Designing a minibinder against molybdopterin synthase

The target is the molybdopterin synthase catalytic subunit from Ectothiorhodospira.

Target sequence: MTVVLHSDPLEPFSLVSEHERGLAPGSFGACALFVGTMRDFNDGEIVTGMTLEHYPGMTERELALIEDDARTRWPIQDSLIGHRVGRIEPGQPIVVVAAWSAHRQAAFEACQFLMEALKERAPLWKQEALEDGGRRWVSPSPNPSHQGGEGL

Starting binder sequence: NEKKEIALRFLSFMSEELEDILASGKISEELEKKARKLADRIEKLQKIYRENDLADDEEVQERFLKIYRLFIKIEKKANQ

In silico complex, binder last:
């Protein structure tokens, strides 16, 4: 279980590789990971930057609780949450989530749970900088869903 | 205290957003009741932060977290 909040640019693949090197050889058969990167657009507007804020101390505790929940639900060997805080520019990574398990389905499901739980439970919020020089606080985006499902 | 300022700033943002939601007149009676109750809780917690140095207190943090999570739920429903 590892939670890391970074005020400097994230190195997602280095973080995952370094963490994996610390695991016992042969203890896992799969690693699932998700990397979120800042886009330069949101809701049809050009986003020139973002500031991520959080409640220091509480955020780390809640992320650790989320990892504990994943361990109760899936047989994972380990998990990793790395999250950027502070000023972020378009194209920079925001978050990396990883889960290691003996089997690929548990790894994928745990990884998805970690990312979704992070968005819903952790006190992280963002302020976007807009092209016109304005700034606005942004709630987490609603989960897009359509009636009809796969008919996209 | 940086934590105190961070908490108060976001509580003010949530209070303003709830006022906009309530003024819209486009939400259910059930959601309106929840939003008004949450606005009262925000105001009370703001007073606690302003009058005390309790940003590291576990009970105060749990109150902030409950408010934060309820706000996210209300905002999602109001924007559906």
């Amino acid at each position: 279980m590892t939670v890391v909040l970074h005020s400097d640019p994230l190195e997602p693949f280095s973080l995952v590789s370094e963490h994996e090197r610390g695991l016992a050889p042969g203890s896992f058969g799969a690693c699932a990971l998700f990397v979120g990167t800042m886009r330069d657009f949101n809701d049809g507007e050009i986003v020139t930057g973002m500031t991520l804020e959080h409640y220091p101390g509480m955020t780390e505790r809640e992320l650790a609780l989320i990892e504990d929940d994943a361990r109760t639900r899936w047989p994972i060997q380990d998990s990793l949450i790395g999250h950027r805080v502070g000023r972020i520019e378009p194209g920079q990574p925001i978050v990396v989530v990883a889960a290691w398990s003996a089997h690929r389905q548990a790894a994928f499901e745990a990884c998805q749970f970690l990312m979704e739980a992070l968005k819903e439970r952790a006190p992280l919020w963002k302020q976007e900088a807009l092209e016109d020089g304005g700034r606005r606080w942004v709630s987490p985006s609603p989960n897009p869903s359509h009636q009809g499902g796969e008919g996209l | 205290n940086e934590k105190k300022e961070i908490a108060l700033r976001f509580l003010s943002f949530m209070s303003e957003e709830l006022e906009d939601i309530l003024a819209s007149g486009k939400i259910s009676e059930e959601l309106e009741k929840k939003a008004r109750k949450l606005a009262d809780r925000i105001e009370k917690l703001q007073k606690i932060y302003r009058e005390n140095d309790l940003a590291d207190d576990e009970e105060v943090q749990e109150r902030f977290l409950k408010i934060y999570r309820l706000f996210i739920k209300i905002e999602k429903k109001a924007n559906q």

All structures and binding outcomes here are computed predictions, not measurements.

1. The binder bearing Gln61→Val + Arg69→Asp is predicted to fall far short of the starting design, which remains the incumbent. On the binder's third helix, Gln61 lies against target Tyr55 and Met58 and hydrogen-bonds to target Arg61, while Arg69 forms a salt bridge with target Glu62. Valine cannot make that hydrogen bond and aspartate reverses the charge, so either could be costly, but the variant cannot be placed reliably on the target.

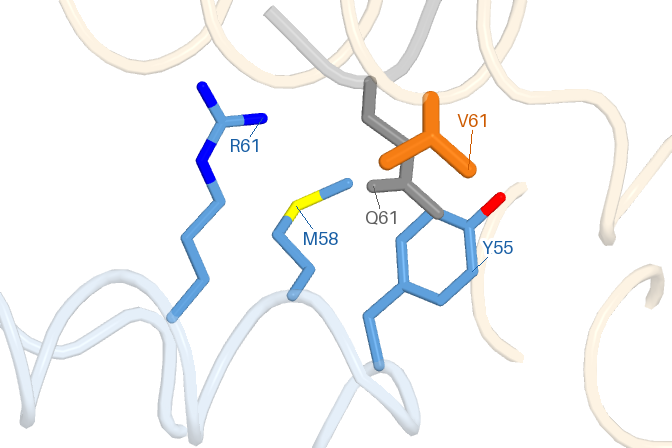
Gln61→Val near target Tyr55, Met58 and Arg61, with the old side chain gray, the new one orange and target residues blue. The close-ups each come from a single predicted structure, whose polar contacts are dashed; the discussion ignores those that don't recur across predictions.

2. With Glu62→Gln + Tyr68→Ser, the modelled association seems to deteriorate sharply. Binder Glu62 pairs with target Arg61, and binder Tyr68 covers target Ala122 and Pro123 while bonding to the backbone of Leu124. No dependable binding mode emerges for the variant, so the missing charge and missing ring are only suspects.

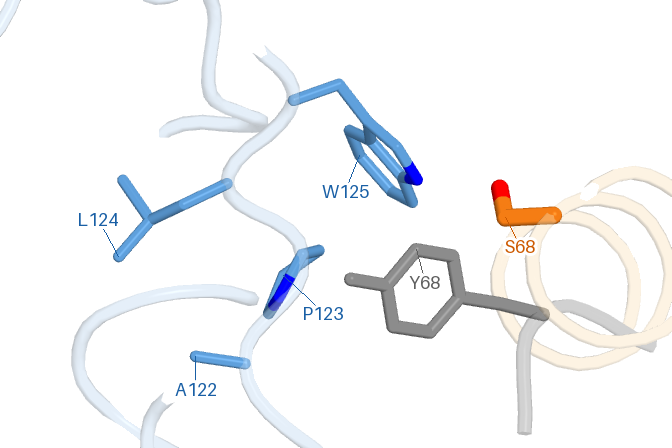
Tyr68→Ser beside target Ala122, Pro123, Leu124 and Trp125.

3. If Ile6→Val + Phe10→Gln + Phe13→Val + Glu17→Gln is engineered into the binder's first helix, the target is expected to find it a tighter partner. Position 6 moves from target Trp125 to Glu53 and Tyr55. Gln10 keeps phenylalanine's contact with target Trp125 and adds a hydrogen bond, Val13 reaches that tryptophan as well as target Trp137, and Gln17 only grazes the surface. Less bulk may fit better around the tryptophans, though no single substitution can take the credit. All four are carried forward.

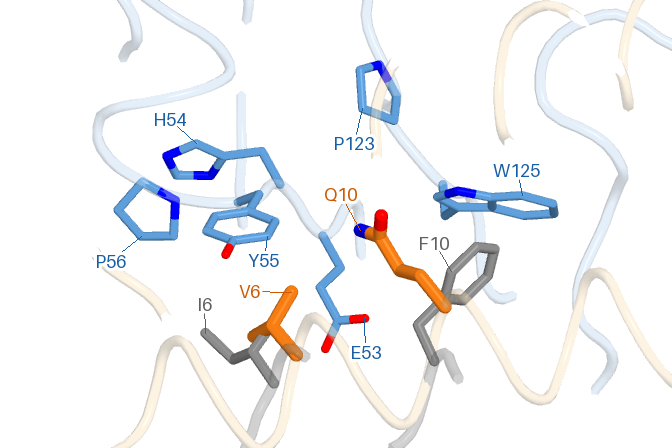
Ile6→Val and Phe10→Gln with target Glu53, Tyr55 and Trp125.

4. For the Tyr68→Phe + Glu75→Met variant, predicted binding probably persists unchanged, and the incumbent stays. Phe68 still covers target Glu120 through Pro123, Trp125 and Pro140, but lacks tyrosine's bond to the backbone of target Lys119. Met75 gives up a hydrogen bond to target Ser139. Neither bond appears essential.

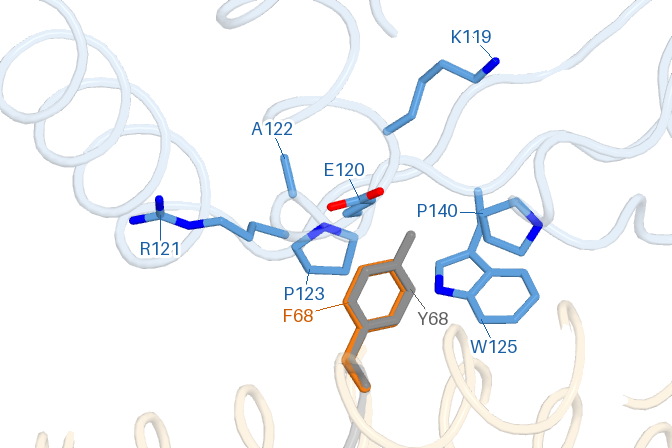
Tyr68→Phe among target Lys119 through Pro123, Trp125 and Pro140.

5. The binder bearing Phe71→His + Ile72→Lys is predicted to outperform the incumbent, and replaces it. On the third helix, position 71 leaves target Trp125 for Pro140. Lys72 retains isoleucine's contact with target Glu120, reaches Pro140 and bonds to the backbone of Lys119. Lysine's long stem and polar tip plausibly suit this helix end. Elsewhere, binder Gln10 gains a hydrogen bond to target Glu53, so the benefit may be spread out.

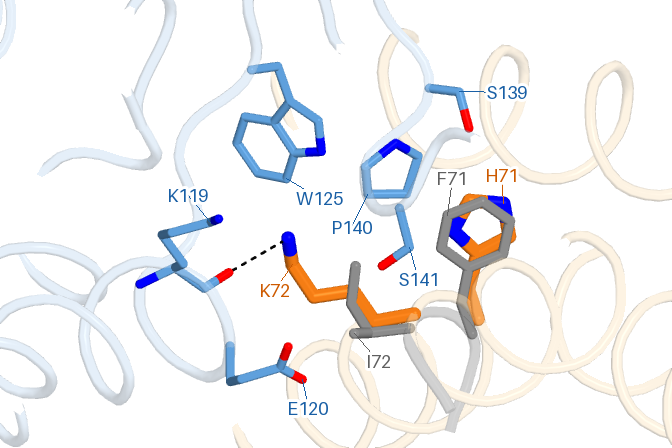
Phe71→His and Ile72→Lys near target Lys119, Glu120, Trp125 and Pro140.

6. With Phe64→Gln + Asn79→Ala, the computed association seems to deteriorate. Binder Phe64 nestles among target Tyr55, Met58 and Trp125, and glutamine misses the tryptophan. Ala79 loses asparagine's hold on the backbone of target Ser141 and on Pro142. The binder also shifts, and its Gln10 stops bonding to target Glu53 and Trp125, leaving several possible causes.

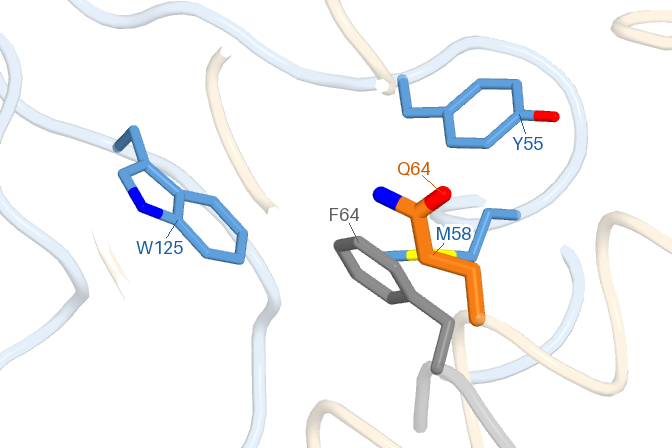
Phe64→Gln with target Tyr55, Met58 and Trp125.

7. If Gln10→Arg + Arg69→Glu is built in, the target is expected to find the binder a much looser partner. Arg10 still touches target Trp125 but forfeits glutamine's hydrogen bonds to it and to Glu53. At binder position 69, a salt bridge to target Glu62 becomes a meeting of negative charges. Repulsion there would also fit step 1, although neither step isolates it.

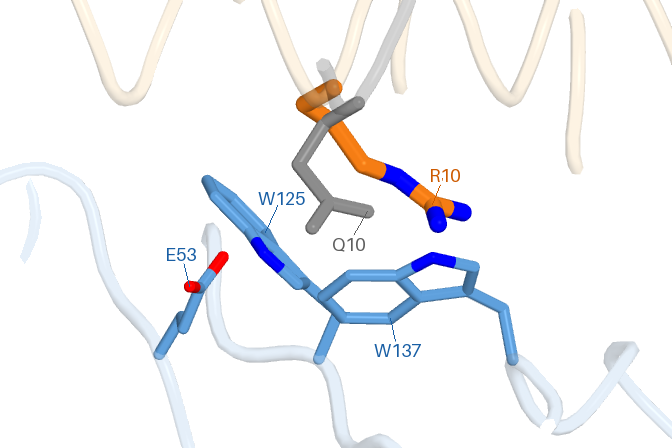
Gln10→Arg near target Glu53, Trp125 and Trp137.

8. For the Gln17→Trp + Asn52→Gly + Tyr68→Met + Lys76→Arg variant, modelled binding probably stays level, and none of these is kept. Met68 preserves contact with target Ala122, Pro123 and Trp125 without tyrosine's backbone bond, suggesting that a ring is optional here. Arg76 turns a glancing contact with target Glu120 into a salt bridge, while binder Gln10 loses its bond to target Trp125. Binder position 17 stays peripheral, and loop position 52 stays off the interface.

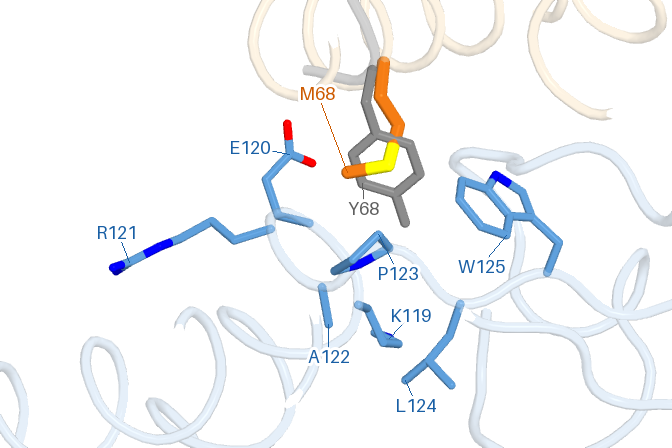
Tyr68→Met alongside target Arg121, Ala122, Pro123 and Trp125.

9. The binder bearing Gln61→Phe + His71→Tyr is predicted to underperform the incumbent by a wide margin. Phe61 spreads over target Tyr55, Gly57, Met58 and Arg61 but cannot supply glutamine's hydrogen bond to the arginine. Tyr71 swings from target Pro140 to Trp125, which binder Phe64 no longer touches. The lost bond, crowding at the tryptophan, or both may be responsible.

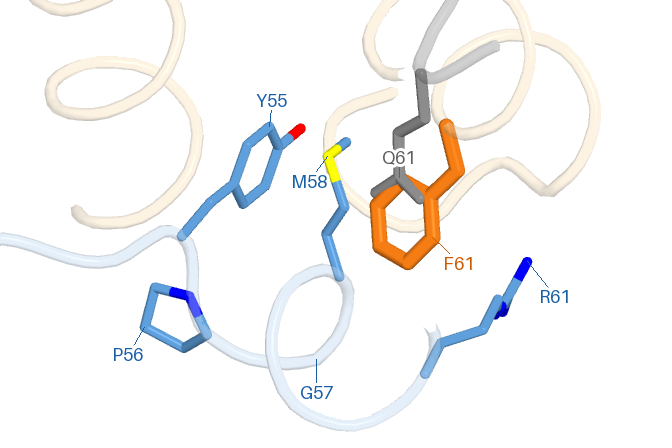
Gln61→Phe beside target Tyr55, Gly57, Met58 and Arg61.

10. With Lys3→Gly + Gln10→Thr + Gln61→Lys + Glu75→Val, the predicted association seems to weaken greatly. Gly3 surrenders most of lysine's contact with target Tyr55 and Pro56. Thr10 drops the hydrogen bonds to target Glu53 and Trp125, and Val75 the one to target Ser139. Lys61 puts a positive charge beside target Arg61, where glutamine offers a bonding partner. The blame cannot be divided among so many changes.

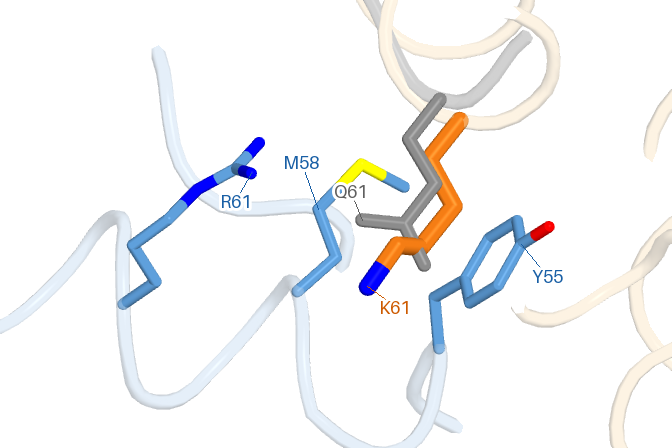
Gln61→Lys with target Tyr55, Met58 and Arg61.

11. If Val13→Trp + Asn79→Gly is introduced, the binder is expected to become a far looser partner. Trp13 meets target Trp125 instead of Trp137, and binder Arg9 and Gln10 also lose touch with Trp137, as though the large ring disturbs the first helix's fit. Gly79, meanwhile, lets go of target Ser141 and Pro142.

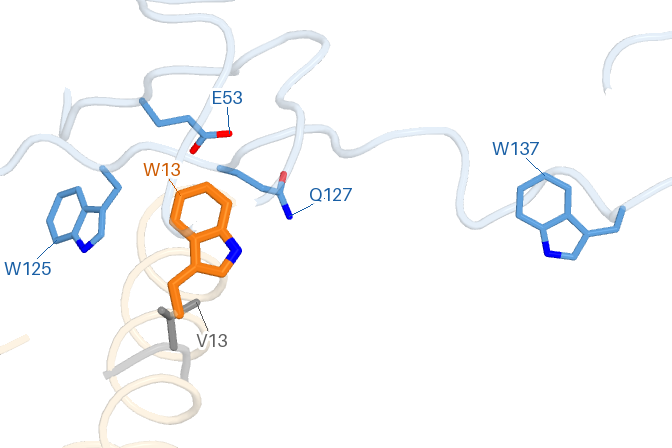
Val13→Trp near target Glu53, Trp125, Gln127 and Trp137.

12. For the Lys76→Ala + Asn79→Ser variant, computed binding probably deteriorates. Binder position 76 only brushes the target before and after. The clearer change is at the tip of the third helix, where the shorter Ser79 loses the bond to the backbone of target Ser141 and scarcely reaches Pro142. As in steps 6 and 11, a small residue here may loosen the grip on this target loop.

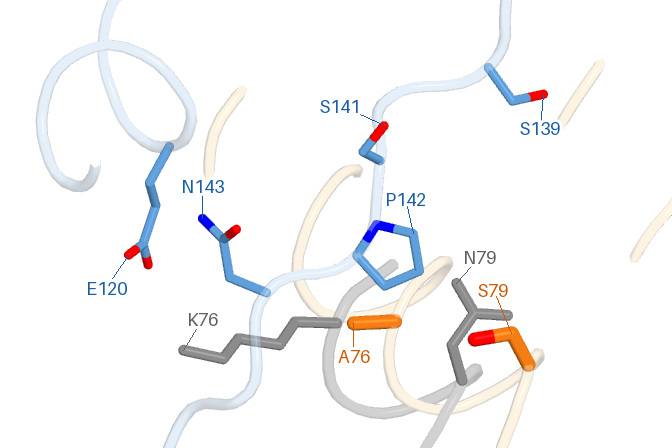
Lys76→Ala and Asn79→Ser beside target Glu120, Ser141 and Pro142.

13. The binder bearing Phe64→Tyr + Glu75→Gln is predicted to perform like the incumbent, and is not adopted. Tyr64 stays against target Tyr55 and Met58, adds Pro123, and hydrogen-bonds to Trp125 instead of leaning on it. Gln75 keeps contact with target Pro140 but drops the bond to Ser139. The site around binder position 64 apparently has room for a hydroxyl.

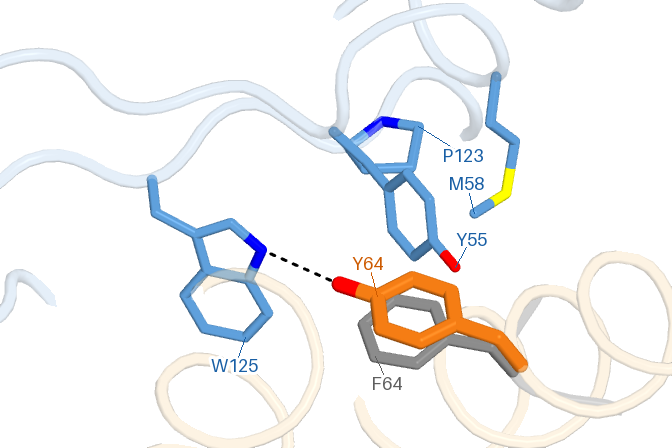
Phe64→Tyr among target Tyr55, Met58, Pro123 and Trp125.

14. With Arg9→Trp + Phe64→Trp, the modelled association seems to deteriorate severely. Trp9 rests against target Glu53 and Trp137 but cannot replace arginine's salt bridge to the glutamate, and binder Val6 and Gln10 lose that residue too. Trp64 keeps phenylalanine's partners and adds target Pro123. The losses around target Glu53 are the more visible explanation, though excess bulk at binder position 64 could contribute.

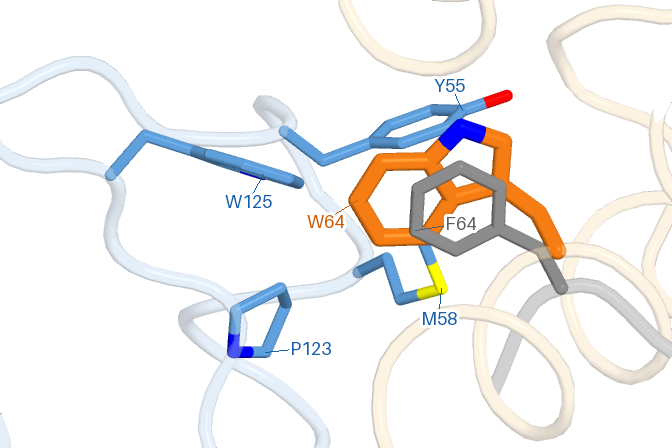
Phe64→Trp among target Tyr55, Met58, Pro123 and Trp125.

15. If Phe64→Tyr + Leu65→Tyr is engineered in, the target is predicted to find the binder a looser partner. Tyr64 again bonds to target Trp125. Tyr65 keeps leucine's contacts with target Met58, Glu62 and Pro123 and adds a bond to the backbone of Arg121, but binder Arg69 loses its salt bridge to target Glu62. Since Tyr64 is tolerated in step 13, suspicion leans toward the larger residue at 65, or the two tyrosines together.

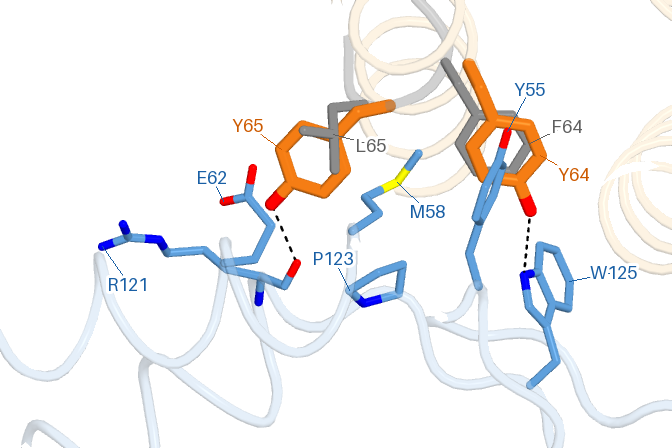
Phe64→Tyr and Leu65→Tyr with target Met58, Glu62, Arg121 and Trp125.

16. For the Tyr68→Met + Glu75→Met variant, predicted binding probably improves, and it becomes the incumbent. Met68 stays on target Ala122, Pro123 and Trp125, and Met75 on target Pro140, each shedding a hydrogen bond. Binder Lys72 gains one to the backbone of target Glu120. Flexible nonpolar chains may suit these proline surfaces, yet each substitution also appears in a neutral variant (steps 4 and 8), and the contacts do not clearly explain why this pairing helps.

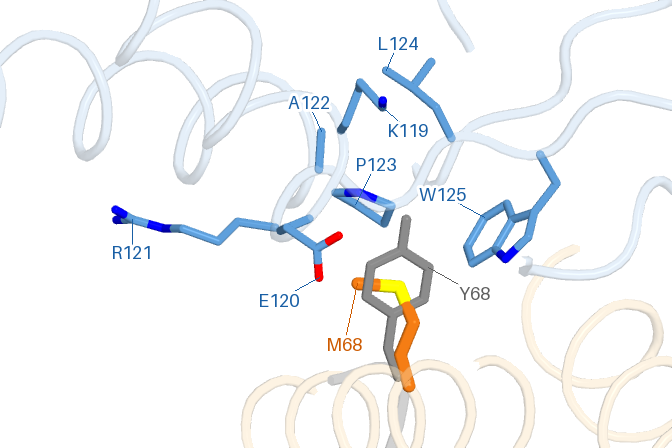
Tyr68→Met near target Glu120, Ala122, Pro123 and Trp125.

17. The binder bearing Asn79→Lys + Gln80→Ser is predicted to match the incumbent, which is retained. Asn79, now bonded to the backbone of target Pro140, gives way to a lysine lying along target Ser141 and Pro142. The binder's terminal residue skims Pro142 either way. Lysine's reach may make up for the missing bond.

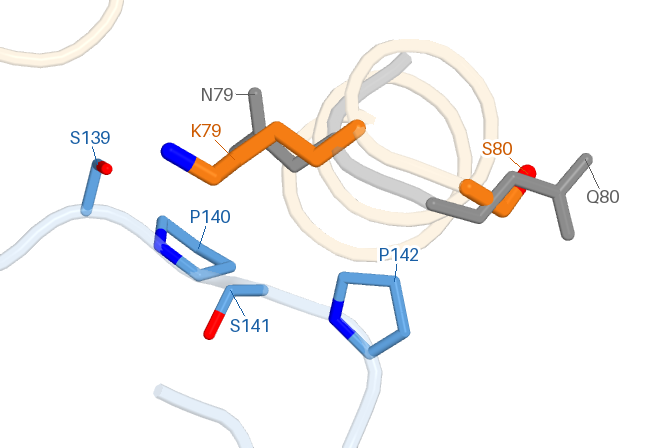
Asn79→Lys and Gln80→Ser beside target Ser139 through Pro142.

18. With Arg9→His + Phe64→Val, the computed association seems to fall off steeply. His9 still touches target Trp137 but offers Glu53 a hydrogen bond in place of a salt bridge. Val64 contacts target Tyr55 and Met58 without reaching Trp125. These losses echo steps 14 and 6, and either could matter.

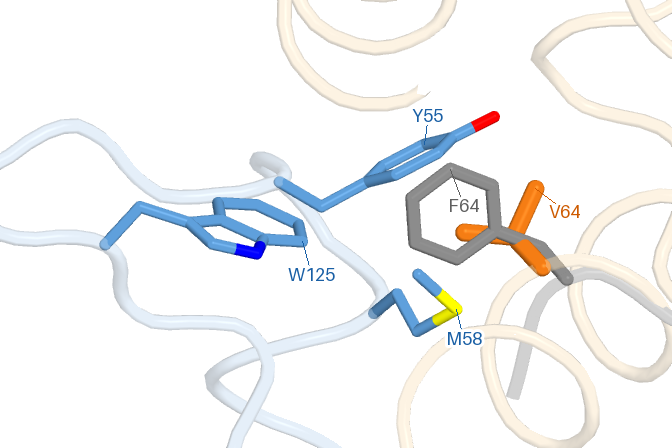
Phe64→Val with target Tyr55, Met58 and Trp125.

The best design overall combines steps 3, 5 and 16: Ile6→Val + Phe10→Gln + Phe13→Val + Glu17→Gln + Tyr68→Met + Phe71→His + Ile72→Lys + Glu75→Met. It is predicted to bind far better than the start, through a confidently modelled interface.

Final binder sequence: NEKKEVALRQLSVMSEQLEDILASGKISEELEKKARKLADRIEKLQKIYRENDLADDEEVQERFLKIMRLHKKIMKKANQ

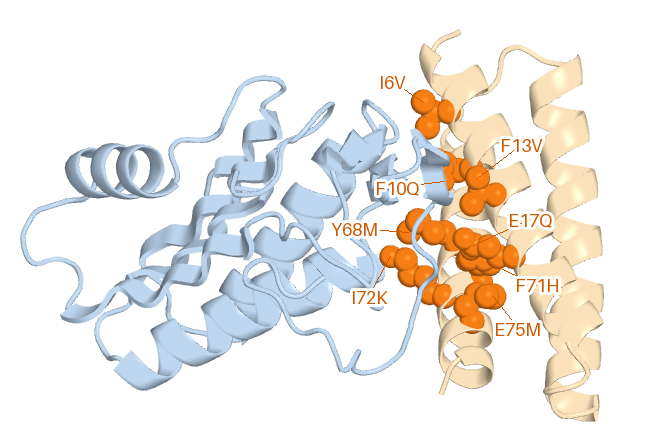
The final complex, with the target pale blue, the binder pale orange and side chains that differ from the start as orange spheres.

What does this target want? Every step changes several residues, so preferences at single positions are inferences. On the binder's first helix, the predictions favor arginine at 9 and glutamine at 10 to engage target Glu53, with compact valines at 6 and 13 beside target Glu53 and Trp137.

On the third helix, they favor glutamine at 61 to bond with target Arg61, phenylalanine or perhaps tyrosine at 64 among target Tyr55, Met58 and Trp125, leucine at 65, and arginine at 69 near target Glu62. Farther along, they favor methionines together at 68 and 75 against target Pro123 and Pro140, histidine at 71 paired with a lysine at 72 that reaches the target backbone, and a residue at 79 long enough to meet the target's Pro140 loop.

The predictions disfavor variants that put an acid at binder position 69, replace Arg9, Gln10 or Gln61, enlarge 13 or 65, depart far from phenylalanine's shape at 64, or leave very small side chains at 68 or 79.